Designing a nanobody against PTS family cellobiose porter component IIA

The starting design is a nanobody (VHH) that rests all three CDR loops and a little of its framework on a helical surface of the target, PTS family cellobiose porter component IIA from the Terrabacteria group.

The target sequence, which may be one domain of the protein: MDGLELVAFQIISSVGTARSCYIEAIQEAKNGNFDTAHSLIKEGEENYVTGHHAHAELIQKEANEENIPFSLILMHAEDQLMSAEAFKIIAEEFIEIHQQLQQ

The starting nanobody: QLQLVESGGGLVQAGGSMRLSCAASGTLPIFSMGWHRQAPGKQRELVARISDVSTLYDDSVKGRFTISRDNTKNTVYLQMNSLKVEDTAVYYCAAFVPDPDIPLSGEYYWGQGTQVTVSS

A model of the two together, with the target as the first chain:
Amino acid sequence: MDGLELVAFQIISSVGTARSCYIEAIQEAKNGNFDTAHSLIKEGEENYVTGHHAHAELIQKEANEENIPFSLILMHAEDQLMSAEAFKIIAEEFIEIHQQLQQ
Amino acid sequence: QLQLVESGGGLVQAGGSMRLSCAASGTLPIFSMGWHRQAPGKQRELVARISDVSTLYDDSVKGRFTISRDNTKNTVYLQMNSLKVEDTAVYYCAAFVPDPDIPLSGEYYWGQGTQVTVSS
């Protein structure tokens, strides 16, 4: 597996796990389990950071070297990172909404 | 379609131990499995949860309960030690399945529940 393709796979895998954690957090909030929901957000964030670190290494290489070639798998890894960031924000808002509705 | 079958419940004296099992059958992609419990007149609450990345325990059971799963990941176990009368509840196996087609969607699938009664 190419070094860049391995990094892209790491990003996609870690970010996919983060997204699943965020989705599960929303379901726990629906059930009134808010402490659990917040724990799942934190675990999702930990997995997101793993993917973000892999991405940051590519940014550092580009800053220190002249060329990081484009590939579809890298573009997909980038859009998955952005997707996971959005899902975190959305999940946090849904947790807050369910807390307010259940007061 | 996913089916969850619990086993292992029953009556136990305080201070004793009990092991619950839950077997999943079906083809849906399970992200996490775990146990929730519901005591009479109370809300269903998480007891323990396991996924490929983590385990989570409710604070009331940390150090006493251990969740694990077999090599196939189709069966999850809850080892309950140092049982207290307060642990008396119906214990439900749960599996969380994210929806592959609808963003921010997923469902818990539930077993029928197994009664755990801790006598003083």

All structures here are modeled, so read every effect on binding as a prediction rather than a measurement. Numbering runs sequentially along each chain and follows no antibody scheme.

The target presents a cluster of glutamates among hydrophobic patches. From the binder's CDR1, Phe31 lies against target Thr17, Ser20 and Cys21, and Ser32 hydrogen bonds to target Glu24. From CDR2, Arg49 forms salt bridges with target Glu24 and Glu43, Ser54 hydrogen bonds to that same Glu43, Val53 touches target Thr17, and Leu56 covers target Ser39 and Leu40. In CDR3, Phe96 and Tyr108 together span target Ile23, Glu24, Gln27 and Glu28, the Gly106 backbone hydrogen bonds to target Gln27, and Leu104 reaches target Phe87 and Ile90. Each variant is compared with the parent sequence, meaning the best design up to that point, and all mutations are in the binder.

1. F31L in CDR1 with Y108L in CDR3 is strongly disfavored by the calculation. In the parent sequence, the Phe31 ring covers target Thr17, Ser20 and Cys21, while Tyr108 hydrogen bonds to target Glu24 and Glu28. Leucine has neither a flat ring nor a hydroxyl, and the variant cannot be placed reliably on the target. Either loss could be responsible, and neither mutation is kept.

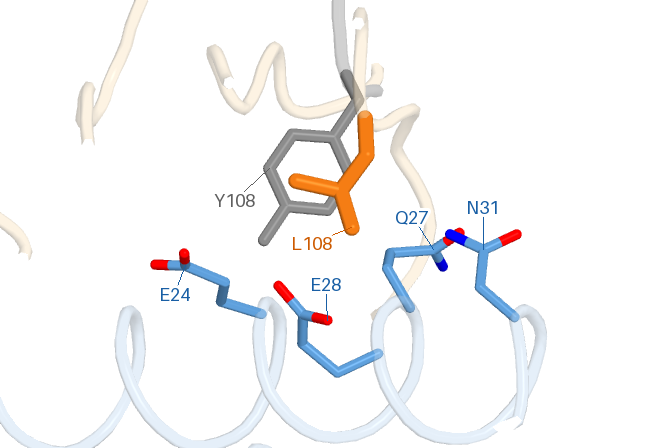
Y108L beside target Glu24, Gln27, Glu28 and Asn31, with the old side chain in gray, the new one in orange and target residues in blue. Only one of the repeated predictions is pictured each time, with dashes for its possible hydrogen bonds; only those that persist from model to model count as bonds in the text.

2. R49L in CDR2 makes the nanobody much less likely to bind, by the model. Arg49 lies against target Leu40 and pairs its positive charge with target Glu24 and Glu43. With leucine, no dependable binding arrangement emerges, which suggests that hydrophobic bulk alone cannot serve between these carboxylates.

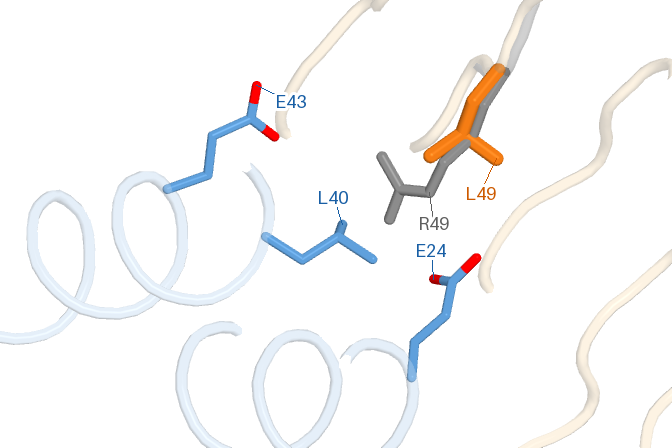
R49L laid onto the earlier design's pose, near target Glu24, Leu40 and Glu43.

3. S51R and S54K, both in CDR2, are together computed to be highly favorable. Ser51 has no lasting contact, whereas Arg51 forms a salt bridge with target Glu43. Lys54 gives up the serine's hydrogen bond to that glutamate, but lies along it and forms a salt bridge with target Glu46. Long, positive side chains appear to suit this acidic patch, even though binder Val53 loses its contact with target Thr17. The credit cannot be divided between the mutations, and both enter the parent sequence.

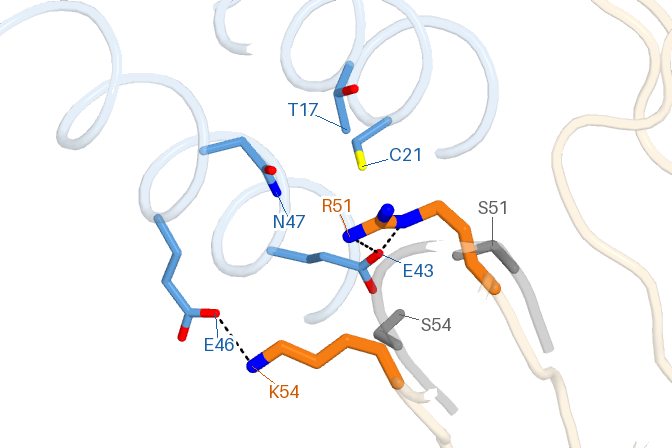
S51R and S54K with target Thr17, Cys21, Glu43, Glu46 and Asn47.

4. F96K in CDR3 is computed to be very unfavorable. Phe96 rests against target Ile23 and Glu24, and the lysine variant has no trustworthy placement. A nearby glutamate might seem to invite a positive charge, but a flexible chain probably cannot replace the ring's fit against the helix.

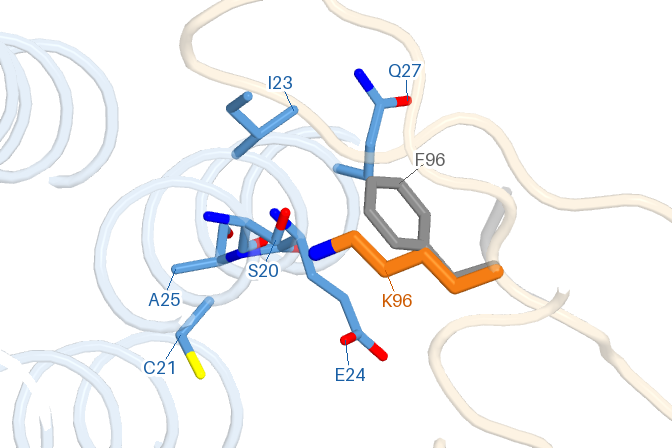
F96K superimposed on the earlier design's pose, with target residues including Ile23, Glu24 and Gln27.

5. R49N is heavily disfavored by the calculation. Asparagine can donate hydrogen bonds, but it is neutral and probably too short to link target Glu24 and Glu43 as arginine does. The model settles on no clear complex, so polarity alone seems insufficient here.

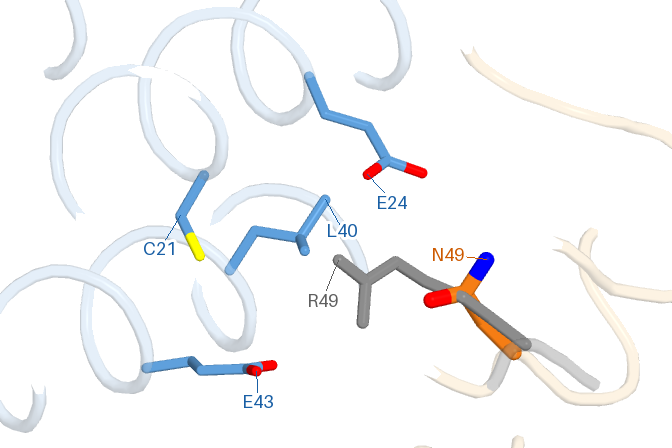
R49N among target Cys21, Glu24, Leu40 and Glu43.

6. With D101L and P103F in CDR3, the nanobody is less likely to bind, by the model. Neither original residue holds a steady contact with the target. Leu101 does not either, while Phe103 gains packing against target Phe87. The contacts therefore do not explain the decline, although replacing a proline may loosen the loop's shape.

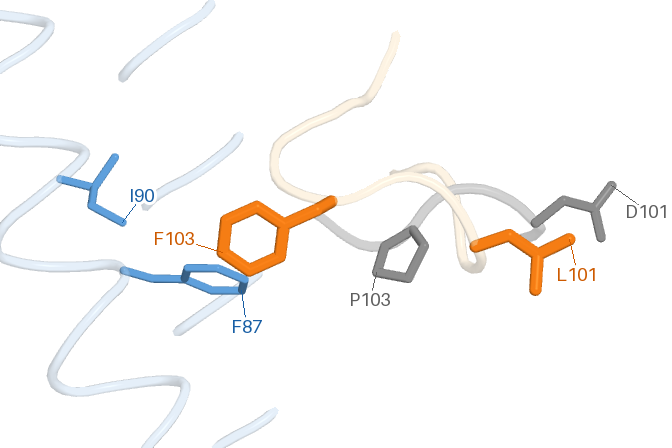
P103F and D101L with target Phe87 and Ile90, the old binder laid onto the new pose.

7. K54S in CDR2 combined with L104F in CDR3 is computed to be strongly unfavorable. Returning to serine exchanges the salt bridge to target Glu46 for hydrogen bonds to target Glu43 and Asn47. Phe104 keeps the leucine's contact with target Phe87 and adds target Arg19 and Ile23. The whole nanobody also shifts: its Arg51 gains target Cys21 and Glu24, but its Phe31 leaves target Thr17 and Cys21, and its framework His36 loses a hydrogen bond to target Glu28. The lost charge, the shift or both could outweigh the new contacts.

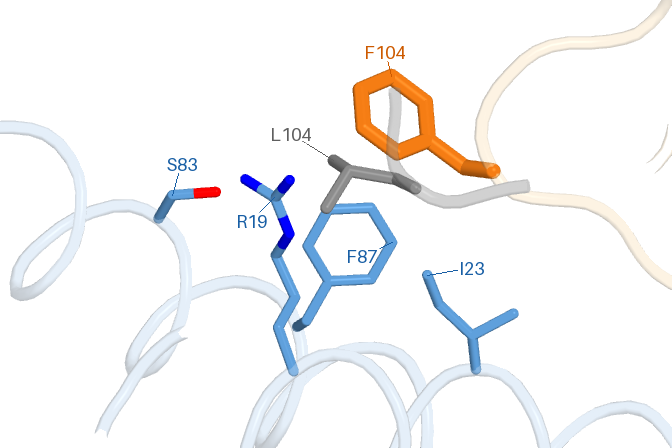
L104F with target Arg19, Ile23, Ser83 and Phe87.

8. F96Y is strongly disfavored by the calculation. Only a hydroxyl is added, yet the ring now meets target Glu24 and Gln27 in place of Ile23 and Glu24, and binder Tyr108 stops packing against target Glu24. The site seems to prefer a nonpolar ring that can stay against the isoleucine.

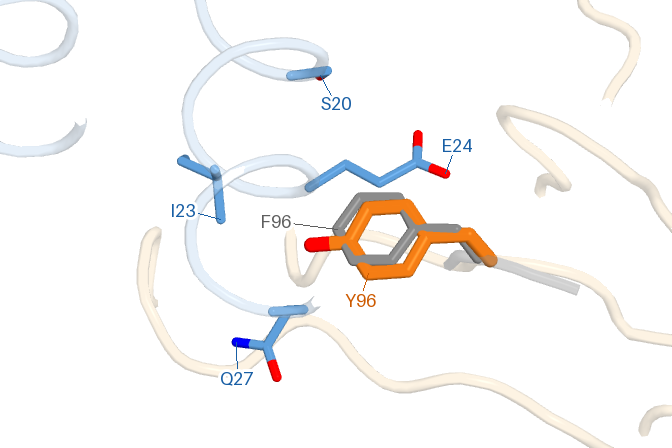
F96Y beside target Ser20, Ile23, Glu24 and Gln27.

9. F96R leaves the nanobody far less likely to bind, by the model. Arginine has a flat end group, but that group is charged and is presumably a poor substitute for a phenyl ring against target Ile23. As with lysine, no convincing complex results, despite the neighboring target Glu24.

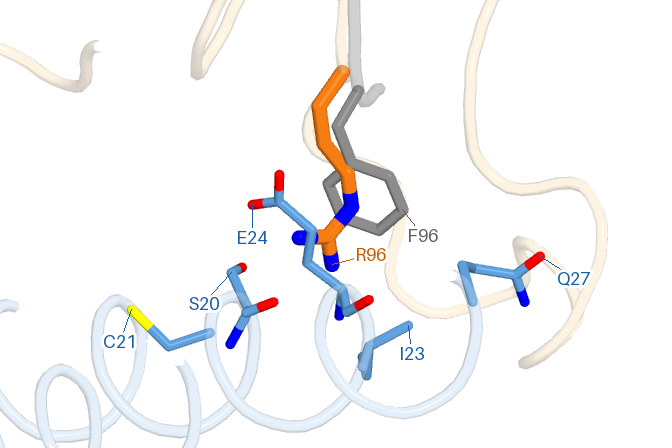
F96R overlaid on the earlier design's pose, near target Ser20, Cys21, Ile23, Glu24 and Gln27.

10. The pairing of R51Y with L104F is computed to be very unfavorable. Tyr51 replaces the salt bridge to target Glu43 with hydrogen bonds to target Glu43 and Asn47, and also lies against target Thr17 and Cys21. Phe104 touches target Ile90 as well as Phe87. Broader contact may not make up for the lost charge, but L104F is also present in variant 7 and could be a liability in both.

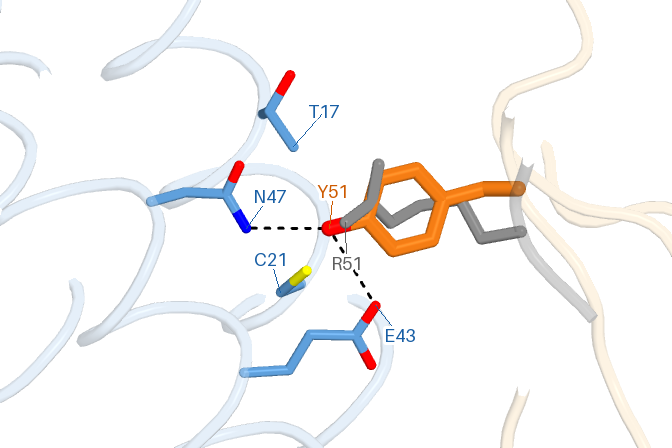
R51Y with target Thr17, Cys21, Glu43 and Asn47.

11. S32F in CDR1 plus R49K is heavily disfavored by the calculation. Both original residues engage target Glu24, and the variant finds no reliable position. Phenylalanine puts bulk where serine makes a hydrogen bond, while lysine keeps the charge but lacks the broad guanidinium group with which Arg49 bridges target Glu24 and Glu43. Lysine cannot be judged separately from this pair.

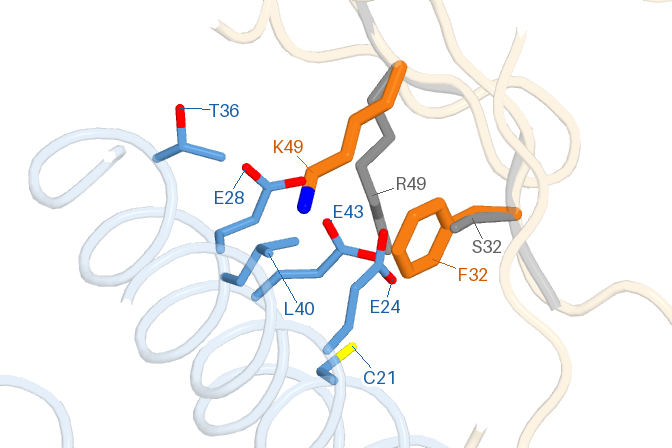
R49K and S32F laid onto the earlier design's pose, with target residues including Glu24, Glu28, Leu40 and Glu43.

12. The R49Y variant is much less likely to bind, by the model. Tyrosine could in principle cover target Leu40 and donate a hydrogen bond, but it cannot reproduce the salt bridges to target Glu24 and Glu43. No well-defined complex appears, suggesting that a large neutral side chain is no substitute either.

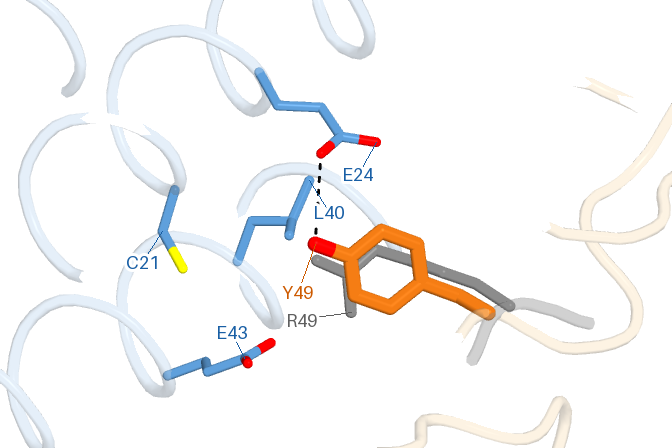
R49Y near target Cys21, Glu24, Leu40 and Glu43.

13. R49H is computed to be highly unfavorable. Histidine is shorter than arginine and mostly uncharged at neutral pH, so it probably lacks both the reach and the charge to join target Glu24 and Glu43. The nanobody's placement is again uncertain.

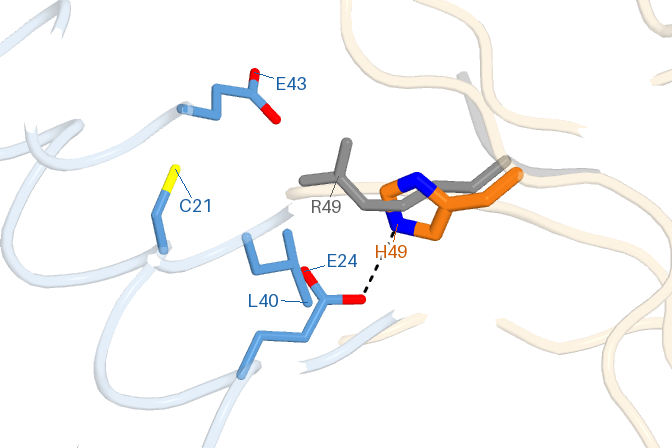
R49H alongside target Cys21, Glu24, Leu40 and Glu43.

14. L104K in CDR3 is favored by the calculation. Leu104 touches target Phe87, whereas Lys104 has no persistent partner. Elsewhere in the loop, Pro98 gains contact with target Ser20, and the Gly106 backbone recovers the hydrogen bond to target Gln27 seen in the starting design. Releasing the hydrophobic contact may let CDR3 settle against the main helix, and extra positive charge may suit the acidic surface. L104K joins the parent sequence.

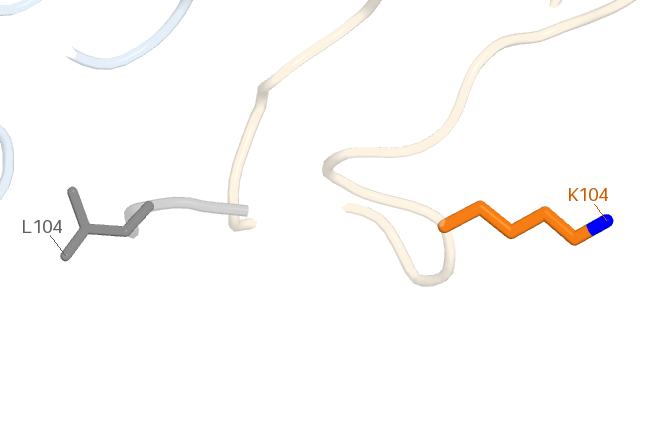
L104K with the old binder laid onto the new pose and no target residue close enough to draw.

15. Together, S32T and R49A are strongly disfavored by the calculation. Threonine retains a hydroxyl like the one Ser32 offers to target Glu24, but alanine removes nearly all of the side chain that meets target Glu24, Leu40 and Glu43. No credible binding arrangement is found. The earlier single mutations make R49A the likelier cause, though S32T may contribute.

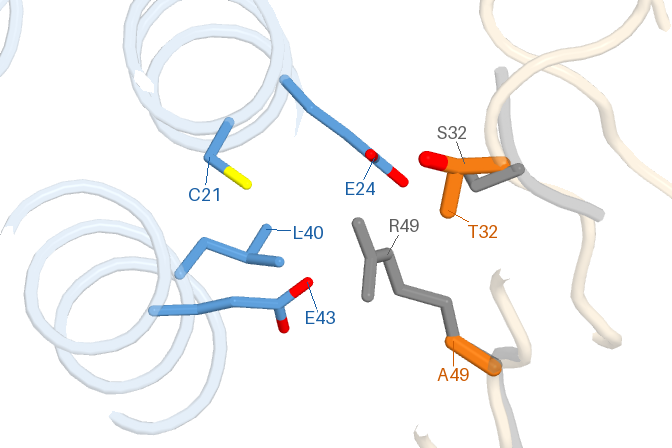
R49A and S32T superimposed on the earlier design's pose, beside target Cys21, Glu24, Leu40 and Glu43.

16. L56S in CDR2 makes the nanobody less likely to bind, by the model. Leu56 covers target Ser39 and Leu40, while the small, polar serine keeps no regular contact. A backbone hydrogen bond from framework Arg44 to target Asn33 also disappears. The leucine's packing probably helps seat this side of the nanobody.

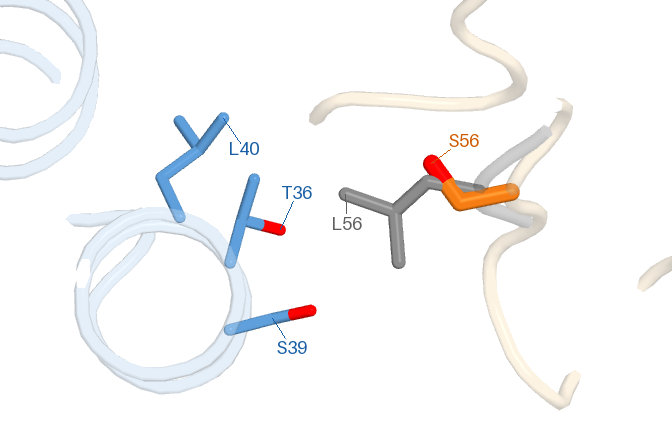
L56S with target Thr36, Ser39 and Leu40.

17. D101L on its own is computed to be about neutral. Neither aspartate nor leucine at this CDR3 position engages the target steadily, and new packing of binder His36 against target Glu28 brings no clear benefit. The mutation is not kept. This points toward P103F as the problem in variant 6, although the parent sequence now differs at position 104.

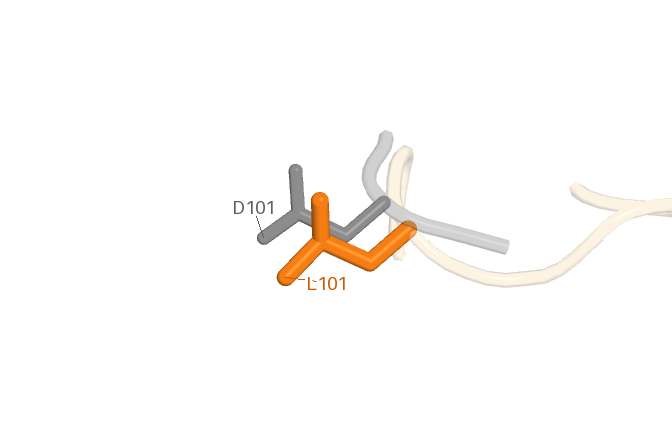
D101L, with no target residue near enough to be shown.

The best design overall is variant 14, which carries S51R, S54K and L104K. It is strongly favored by the calculation over the starting design, and its interface is predicted with moderate confidence.

Its sequence: QLQLVESGGGLVQAGGSMRLSCAASGTLPIFSMGWHRQAPGKQRELVARIRDVKTLYDDSVKGRFTISRDNTKNTVYLQMNSLKVEDTAVYYCAAFVPDPDIPKSGEYYWGQGTQVTVSS

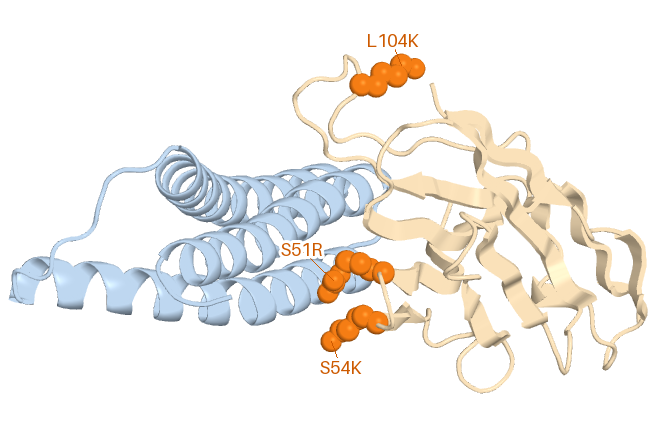
The whole final complex, with the target in pale blue, the binder in pale orange and the S51R, S54K and L104K side chains as orange spheres.

Against this target, the predictions favor long, positive CDR2 side chains facing the glutamates. Binder Arg49 bridges target Glu24 and Glu43, and every variant that replaces it fares far worse. Binder Arg51 and Lys54, favored as a pair, extend that charge pairing across target Glu43 and Glu46.

The predictions also favor nonpolar packing beside those charges: phenylalanine at binder position 96 against target Ile23, and leucine at position 56 against target Leu40. The binder's aromatic Phe31 and Tyr108 and its small, hydrogen-bonding Ser32 look worth keeping, though that evidence comes only from paired mutations. At binder position 104, lysine is preferred to leucine even without a direct contact, and position 101 accepts either aspartate or leucine.

By these predictions, the things to avoid are neutral replacements for binder Arg49, a charge or hydroxyl at position 96, and a small polar residue at position 56. Extra aromatic contact with target Phe87 is also unpromising, since every variant with phenylalanine at binder position 103 or 104 is disfavored, although each carries a second mutation.